# Mutating a minibinder against a Helicobacter phosphatase

The surface covered by the binder ran from a pair of nonpolar helix side chains, across a strand with backbone groups available for hydrogen bonding, to a loop bearing proline and phenylalanine. Charged and polar residues bordered it. It belonged to D,D-heptose 1,7-bisphosphate phosphatase from Helicobacter.

Target sequence: MQKAIFFDRDGVINKDFGYVHKVQDFIFFEDFFACAAAFKTKNYKLIVVTNQSGIERGYYDVEDFLKLSKFMQDSIFKKLKFRLDRIYFCPFLNDEKKRKPAPGMIFQAQSDFNLNLSECLLVGDNISDIKAGQNAGVGELFLINRDFKNIDSNNLNAKVINNLNEIIK

Starting binder, 65 residues: MSKEERIREKAKSLATTVAPDSIPISQLKEVLKAMKKIVDKDDKRMQLVISMFEKIIKVLEKEEK

Predicted starting complex, target first:
Amino acid sequence: MQKAIFFDRDGVINKDFGYVHKVQDFIFFEDFFACAAAFKTKNYKLIVVTNQSGIERGYYDVEDFLKLSKFMQDSIFKKLKFRLDRIYFCPFLNDEKKRKPAPGMIFQAQSDFNLNLSECLLVGDNISDIKAGQNAGVGELFLINRDFKNIDSNNLNAKVINNLNEIIK
Amino acid sequence: MSKEERIREKAKSLATTVAPDSIPISQLKEVLKAMKKIVDKDDKRMQLVISMFEKIIKVLEKEEK
Repeated sequence: MQKAIFFDRDGVINKDFGYVHKVQDFIFFEDFFACAAAFKTKNYKLIVVTNQSGIERGYYDVEDFLKLSKFMQDSIFKKLKFRLDRIYFCPFLNDEKKRKPAPGMIFQAQSDFNLNLSECLLVGDNISDIKAGQNAGVGELFLINRDFKNIDSNNLNAKVINNLNEIIK
Repeated sequence: MSKEERIREKAKSLATTVAPDSIPISQLKEVLKAMKKIVDKDDKRMQLVISMFEKIIKVLEKEEK
């Protein structure tokens, strides 16, 4: 069985301006690159799971999302000489199986990569990300607090971090 | 699950994954054809999936050139 780290996209990989779908609005957090490199060296699959309801809302379409995803992967490749292993997204407003906090995208990755979810990690910036990981049985959950807000995580069984370097250890 | 439910779930899985090297375009076209036979024109969610499949195939065909 293999192991993976699951990344949310917006707020974890890139700055979240809301419905980010244009290349010029995609600004990496620089700590993502060191984190991705570290887990690649440890033979983790690097997987994105992202809610993209802007597609069903009609704010942008799947071609916009695919173009941005290619830009993201090409930028990662220029810096790190590898790409993320897969990107899962949910274009639906209210899909009870796939849209986080539902675990459906994580289960799809589990099937596709033969993952042991108890040995996987998940990083998100929203409680829905943590709940998706909990609902799937992901072993370690990290809530990244980019904005340094006060966070009550007592009921989430997740570690609160401020940057991705904190999970490399 | 019924045959139709399996086709719908497979199509949703394929349409919501960016995996450029995992599935031949001809397989994607076969799934699209099967979907068009079974999906009700009034099913807005699945019509979105069909539309996404068509756009994904178009993008992948451009990348092969």

Binder Thr16 and Val18 formed backbone hydrogen bonds with target Phe89 and Ile87, while the binder's third helix lay across target Val62, Leu66 and Phe92. All structures and binding effects were evaluated in silico, not measured. Each design was made by mutating the best binder so far, called the reference.

## 1. Position 53

The first design had leucine in place of Phe53, a third-helix residue with no stable target contact. Predicted affinity rose sharply, and this became the reference. The leucine made no stable contact either, so the interface did not explain the gain; better packing within the binder was one possibility.

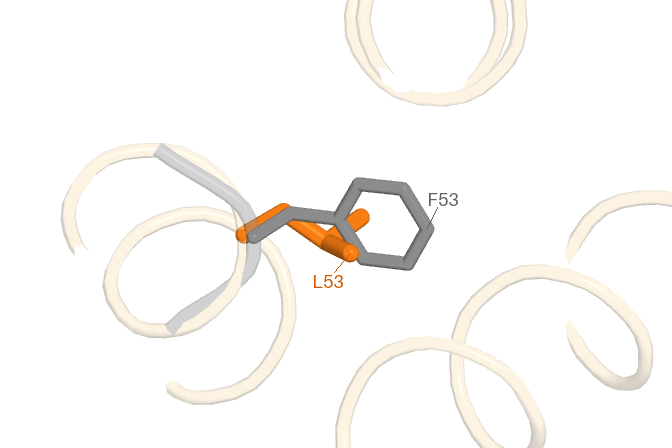
Leucine (orange) in place of Phe53 (gray), with no target residue, blue in other close-ups, near enough to draw. Throughout, dashed lines are the polar contacts of just the one model drawn; the text follows the consensus of the predictions, so the two can differ.

## 2. Position 56

Valine went in place of Ile56, which rested against target Val62. Computed binding went down, and isoleucine stayed. Valine only grazed target Leu66, suggesting that a side chain one carbon smaller fell short of this nonpolar patch.

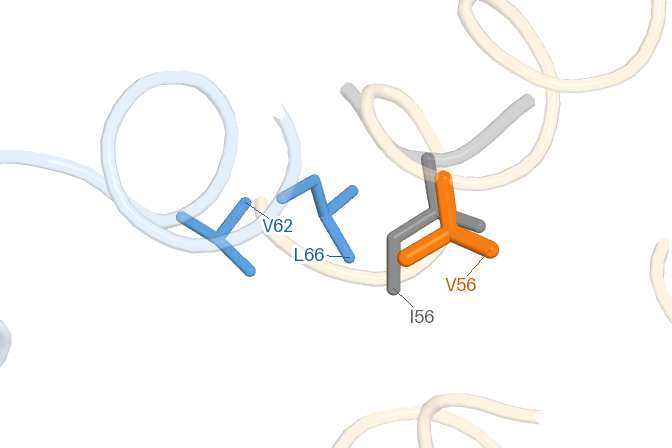
Valine in place of Ile56, with target Val62 and Leu66.

## 3. Position 45

This design carried histidine in place of Arg45, which formed a salt bridge with target Glu56 and leaned on target Phe92. It outperformed the reference in silico and replaced it. Histidine kept the Phe92 contact and hydrogen-bonded to target Asp95. Its compact polar ring may have suited this loop better than the long, flexible arginine.

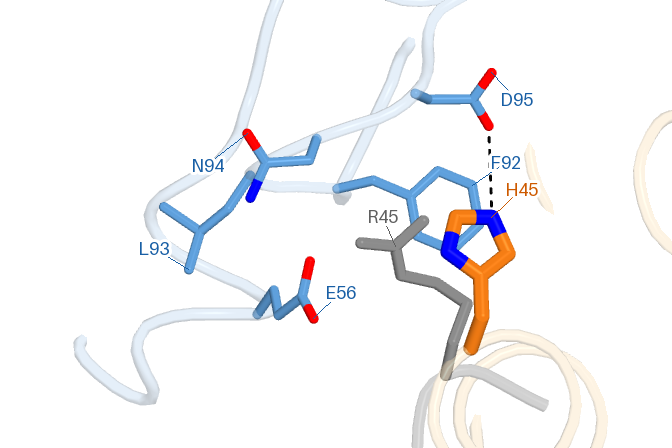
Histidine in place of Arg45, with target Glu56, Phe92 and Asp95.

## 4. Position 19

Glutamate was put in place of Ala19, a loop residue lying against target Arg86. Predicted affinity fell steeply, so the reference stood. The binder sat differently, with glutamate just brushing target Arg83. Despite the nearby positive charges, the original arrangement may have lacked room for a larger side chain.

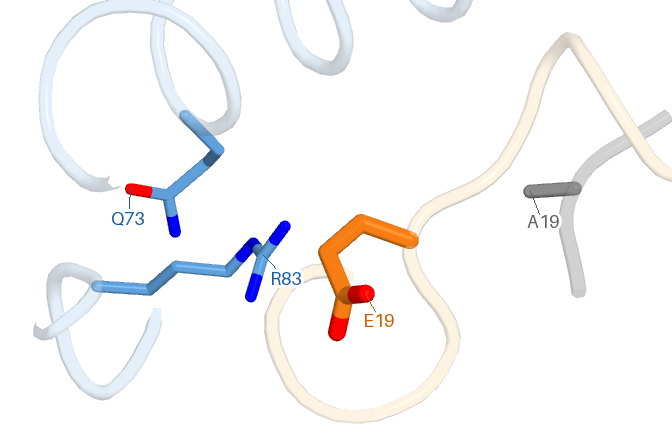
Glutamate in place of Ala19, with target Gln73 and Arg83 and the old binder overlaid on the new pose.

## 5. Positions 18, 19, 48 and 49

The mutations were alanine in place of Val18, arginine in place of Ala19, glutamate in place of Leu48 and methionine in place of Val49. On the target, Val18 had touched Phe65, Leu66, Ile87 and Phe89; Ala19, Arg86; Leu48, Glu56 and Phe92; and Val49, Phe92.

The design heavily underperformed in silico and was dropped. In a changed pose, positions 18 and 48 lost steady contact, Arg19 met the like-charged target Arg83, and Met49 lay on target Ile55, Asp61 and Val62. Lost nonpolar packing and charge repulsion were plausible causes, though neither was isolated.

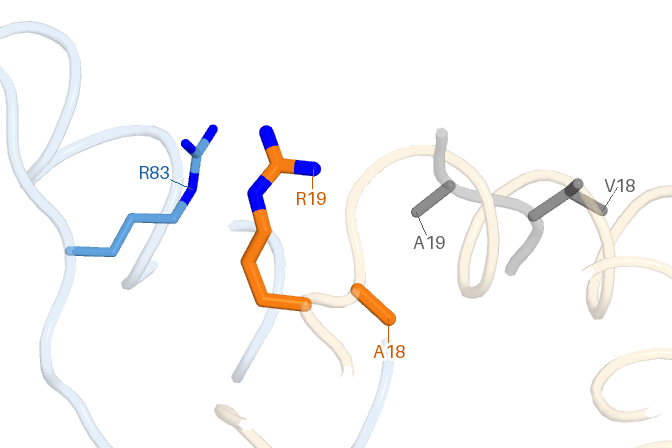
Alanine in place of Val18 and arginine in place of Ala19, overlaid on the new pose, with target Arg83.

## 6. Positions 15, 16, 48 and 63

This design combined tyrosine in place of Ala15, serine in place of Thr16, valine in place of Leu48 and aspartate in place of Glu63. Ala15 and Glu63 had skimmed target Phe89 and Lys70, respectively. Thr16 had engaged target Phe89 and Pro91, and Leu48 target Glu56 and Phe92.

Computed binding went far down, and none was kept. The binder shifted, leaving all four positions without lasting contact. Trimming Thr16 and Leu48 may have loosened the fit, but individual effects could not be separated.

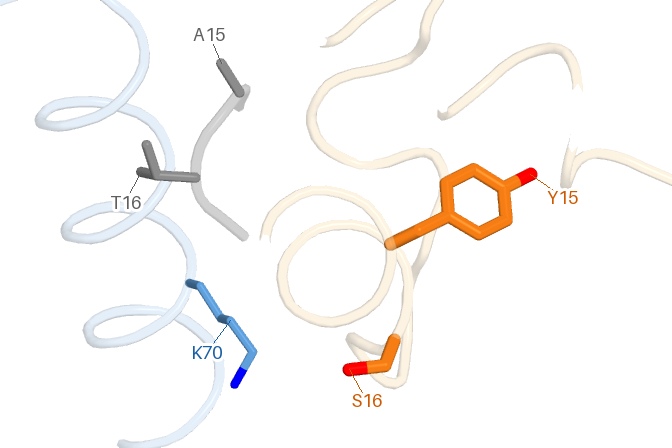
Serine in place of Thr16 and tyrosine in place of Ala15, overlaid on the new pose, with target Lys70.

## 7. Position 60

Tyrosine went in place of Leu60, late in the third helix and without a steady target partner. Predicted affinity held about level, and the reference remained. The ring lightly touched target Leu66, which binder Ile56 now also contacted, but these additions were apparently too small to matter.

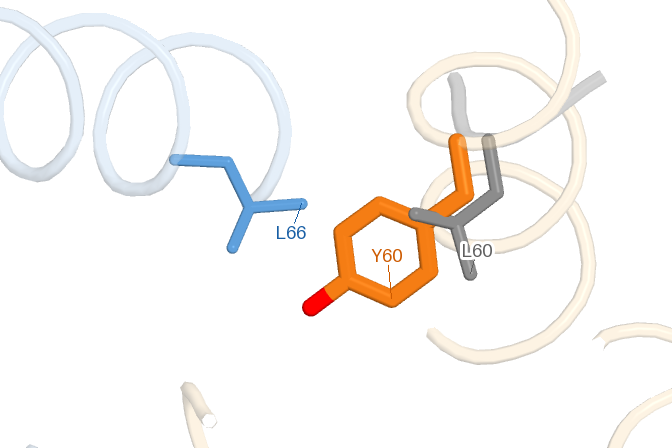
Tyrosine in place of Leu60, with target Leu66.

## 8. Positions 13, 49, 52 and 58

Here the binder had asparagine in place of Ser13, threonine in place of Val49, valine in place of Met52 and arginine in place of Lys58. Ser13 had hydrogen-bonded to target Gln108, Val49 had met target Phe92, and Lys58 had grazed target Glu63. Met52 had spanned target Val62, Phe89 and Pro91.

A large fall in predicted affinity ruled out the set. With the binder repositioned, Thr49 met target Asp61 and Val62, Val52 scarcely reached target Glu63, and the other two had no stable partner. Losing methionine's reach was one possible cause among several.

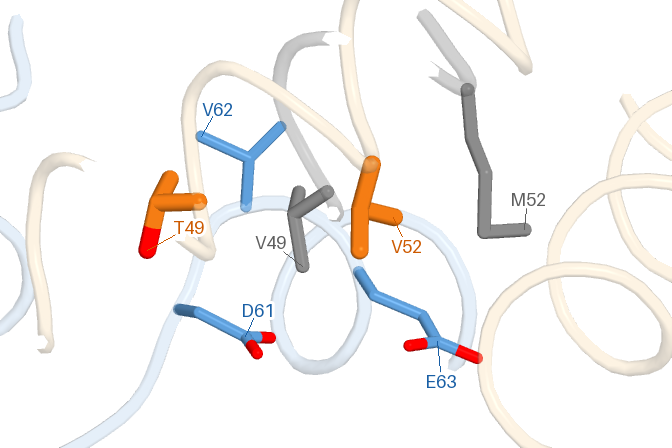
Valine in place of Met52 and threonine in place of Val49, overlaid on the new pose, with target Asp61, Val62 and Glu63.

## 9. Positions 15, 16, 19 and 20

The design put tryptophan in place of Ala15, tyrosine in place of Thr16, phenylalanine in place of Ala19 and arginine in place of Pro20. The old residues had lain along target Asp85, Arg86, Phe89 and Pro91. It underperformed by a wide margin in silico and was discarded. No reliable bound arrangement emerged, so new contacts could not be assigned. The combined bulk perhaps kept the binder's backbone from the target strand.

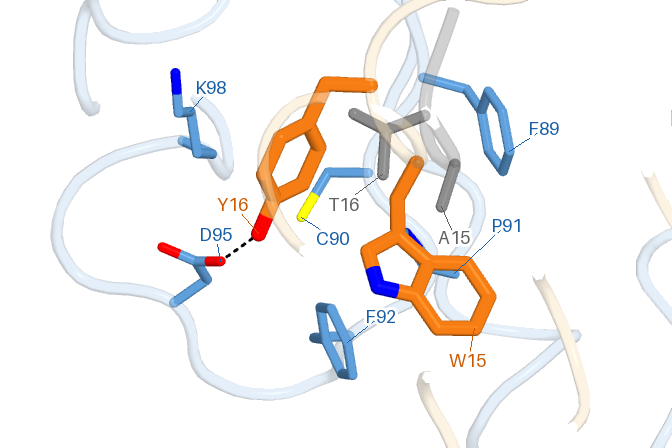
Tyrosine in place of Thr16 and tryptophan in place of Ala15, with target residues including Phe89, Pro91 and Phe92.

## 10. Position 63

Phenylalanine went in place of Glu63, which only just reached target Lys70. Computed binding went down, leaving the reference as it was. The ring did settle against Lys70, but in this setting that may not have repaid the loss of a favorable negative charge.

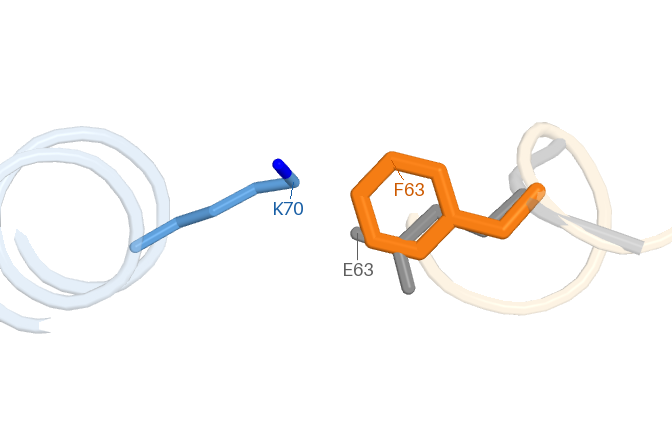
Phenylalanine in place of Glu63, with target Lys70.

## 11. Position 13

The mutation was tyrosine in place of Ser13, the first-helix residue hydrogen-bonded to target Gln108. Predicted affinity fell sharply, and the design was set aside. The pose changed, and tyrosine found no consistent partner. Its bulk may have been hard to accommodate in this version of the binder.

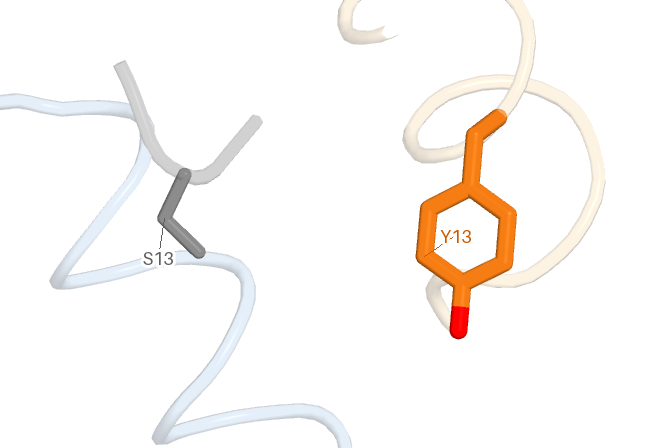
Tyrosine in place of Ser13, overlaid on the new pose, with no target residue near enough to draw.

## 12. Position 18

Tyrosine was put in place of Val18, which nestled among target Phe65, Leu66, Ile87 and Phe89. Computed binding went down steeply, so valine stayed. In the altered pose, tyrosine merely brushed target Leu66, and the backbone bond to target Ile87 was gone. The site probably could not hold a large ring with a polar tip.

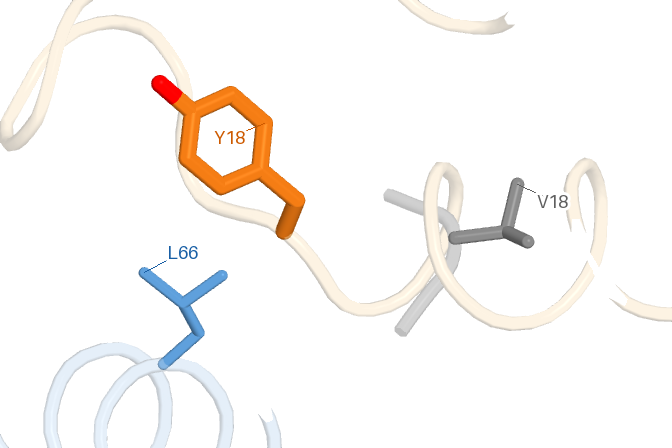
Tyrosine in place of Val18, overlaid on the new pose, with target Leu66.

## 13. Positions 13, 60, 63 and 64

This design joined tyrosine in place of Ser13, tyrosine in place of Leu60, phenylalanine in place of Glu63 and glutamine in place of Glu64. Ser13 had bonded to target Gln108 and Glu63 had skimmed target Lys70; the others lacked steady contacts.

Predicted affinity rose, and all four entered the reference. Tyr13 lay against target Gln108 and Asp112, hydrogen-bonding to the latter, while Tyr60 covered target Leu66 and Phe63 met target Lys70. Binder Thr16 gained contact with target Phe92 and binder Ile56 with target Leu66, whereas binder Lys12 left target Lys98.

Singly, the first three mutations had been very unfavorable, neutral and unfavorable, respectively, and the fourth was untested. Contacts at both ends of the interface may have supported one another, but no single mutation could be credited.

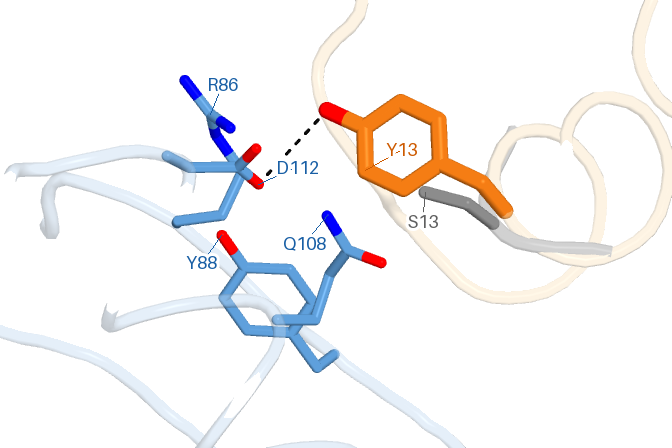
Tyrosine in place of Ser13, with target Arg86, Tyr88, Gln108 and Asp112.

## 14. Position 65

Glutamine went in place of Lys65, the binder's terminal residue, which had no lasting target contact. Computed binding hardly moved, and lysine was retained. Glutamine likewise found no partner, consistent with a position outside the interface.

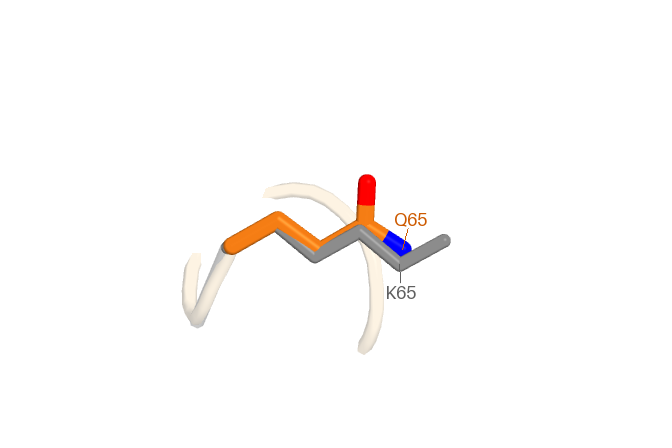
Glutamine in place of Lys65, with no target residue near enough to draw.

## 15. Position 47

The design had valine in place of Gln47, a third-helix residue without a stable target partner. It roughly matched the reference in silico and was not adopted. Valine made no steady contact either. Binder Lys12 regained target Lys98 while binder Thr16 lost target Phe92, apparently to little net effect.

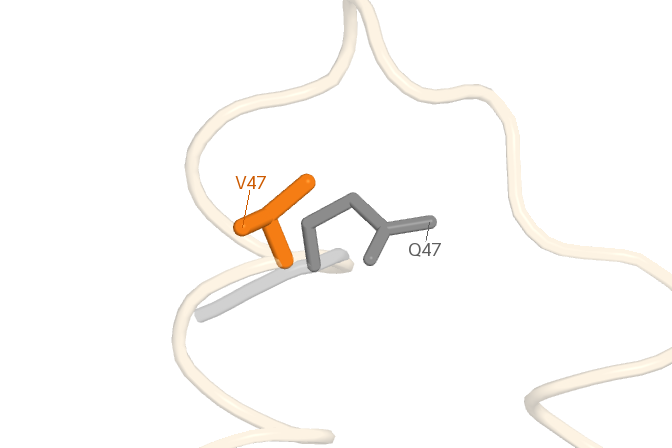
Valine in place of Gln47, with no target residue near enough to draw.

## 16. Position 63

Methionine went in place of Phe63, which rested on target Lys70. Predicted affinity was essentially unchanged, and phenylalanine stayed. Methionine also lay on Lys70, though binder Thr16 lost target Phe92. Either nonpolar side chain seemed able to cover the lysine's hydrocarbon stem.

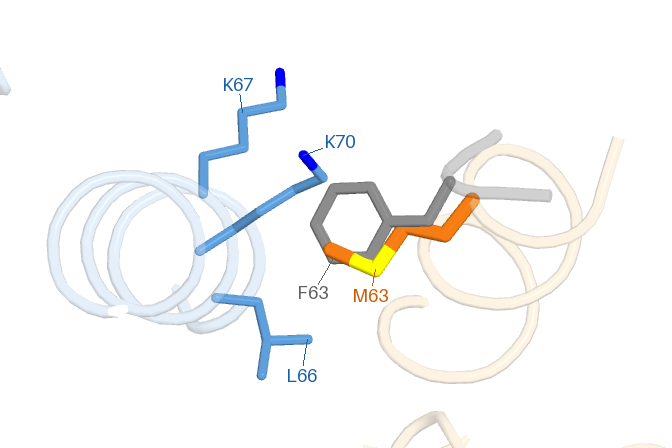
Methionine in place of Phe63, with target Leu66, Lys67 and Lys70.

## The resulting binder and its interface

Design 13 was the best overall, far outperforming the start in silico with a confidently modelled interface. It carried Tyr13, His45, Leu53, Tyr60, Phe63 and Gln64.

Final binder: MSKEERIREKAKYLATTVAPDSIPISQLKEVLKAMKKIVDKDDKHMQLVISMLEKIIKVYEKFQK

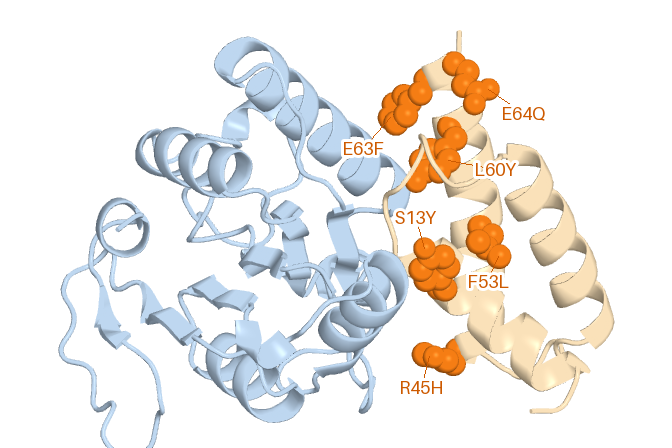
The final complex, with the target pale blue, the binder pale orange and side chains differing from the start as orange spheres.

The predictions favored compact binder residues along the target strand: Thr16 and Val18 for backbone pairing, with valine filling the nonpolar site, and a small Ala19. On the third helix they favored retaining nonpolar coverage, with Leu48 and Val49 on target Phe92, Met52 reaching target Phe89, and Ile56 and Val59 on target Leu66. Of these helix positions, only 56 was tested alone.

Histidine was preferred at 45, beside target Phe92, although its hydrogen bond was absent from the final model, where binder Lys12 paired with target Asp95. Leucine was strongly preferred at 53 despite lacking target contact. Aromatic residues at 13, 60 and 63 were favored only as a set that included Gln64.

The predictions argued against tyrosine at 18, glutamate at 19, shortening Ile56, and combinations that crowded the strand or trimmed the central nonpolar side chains.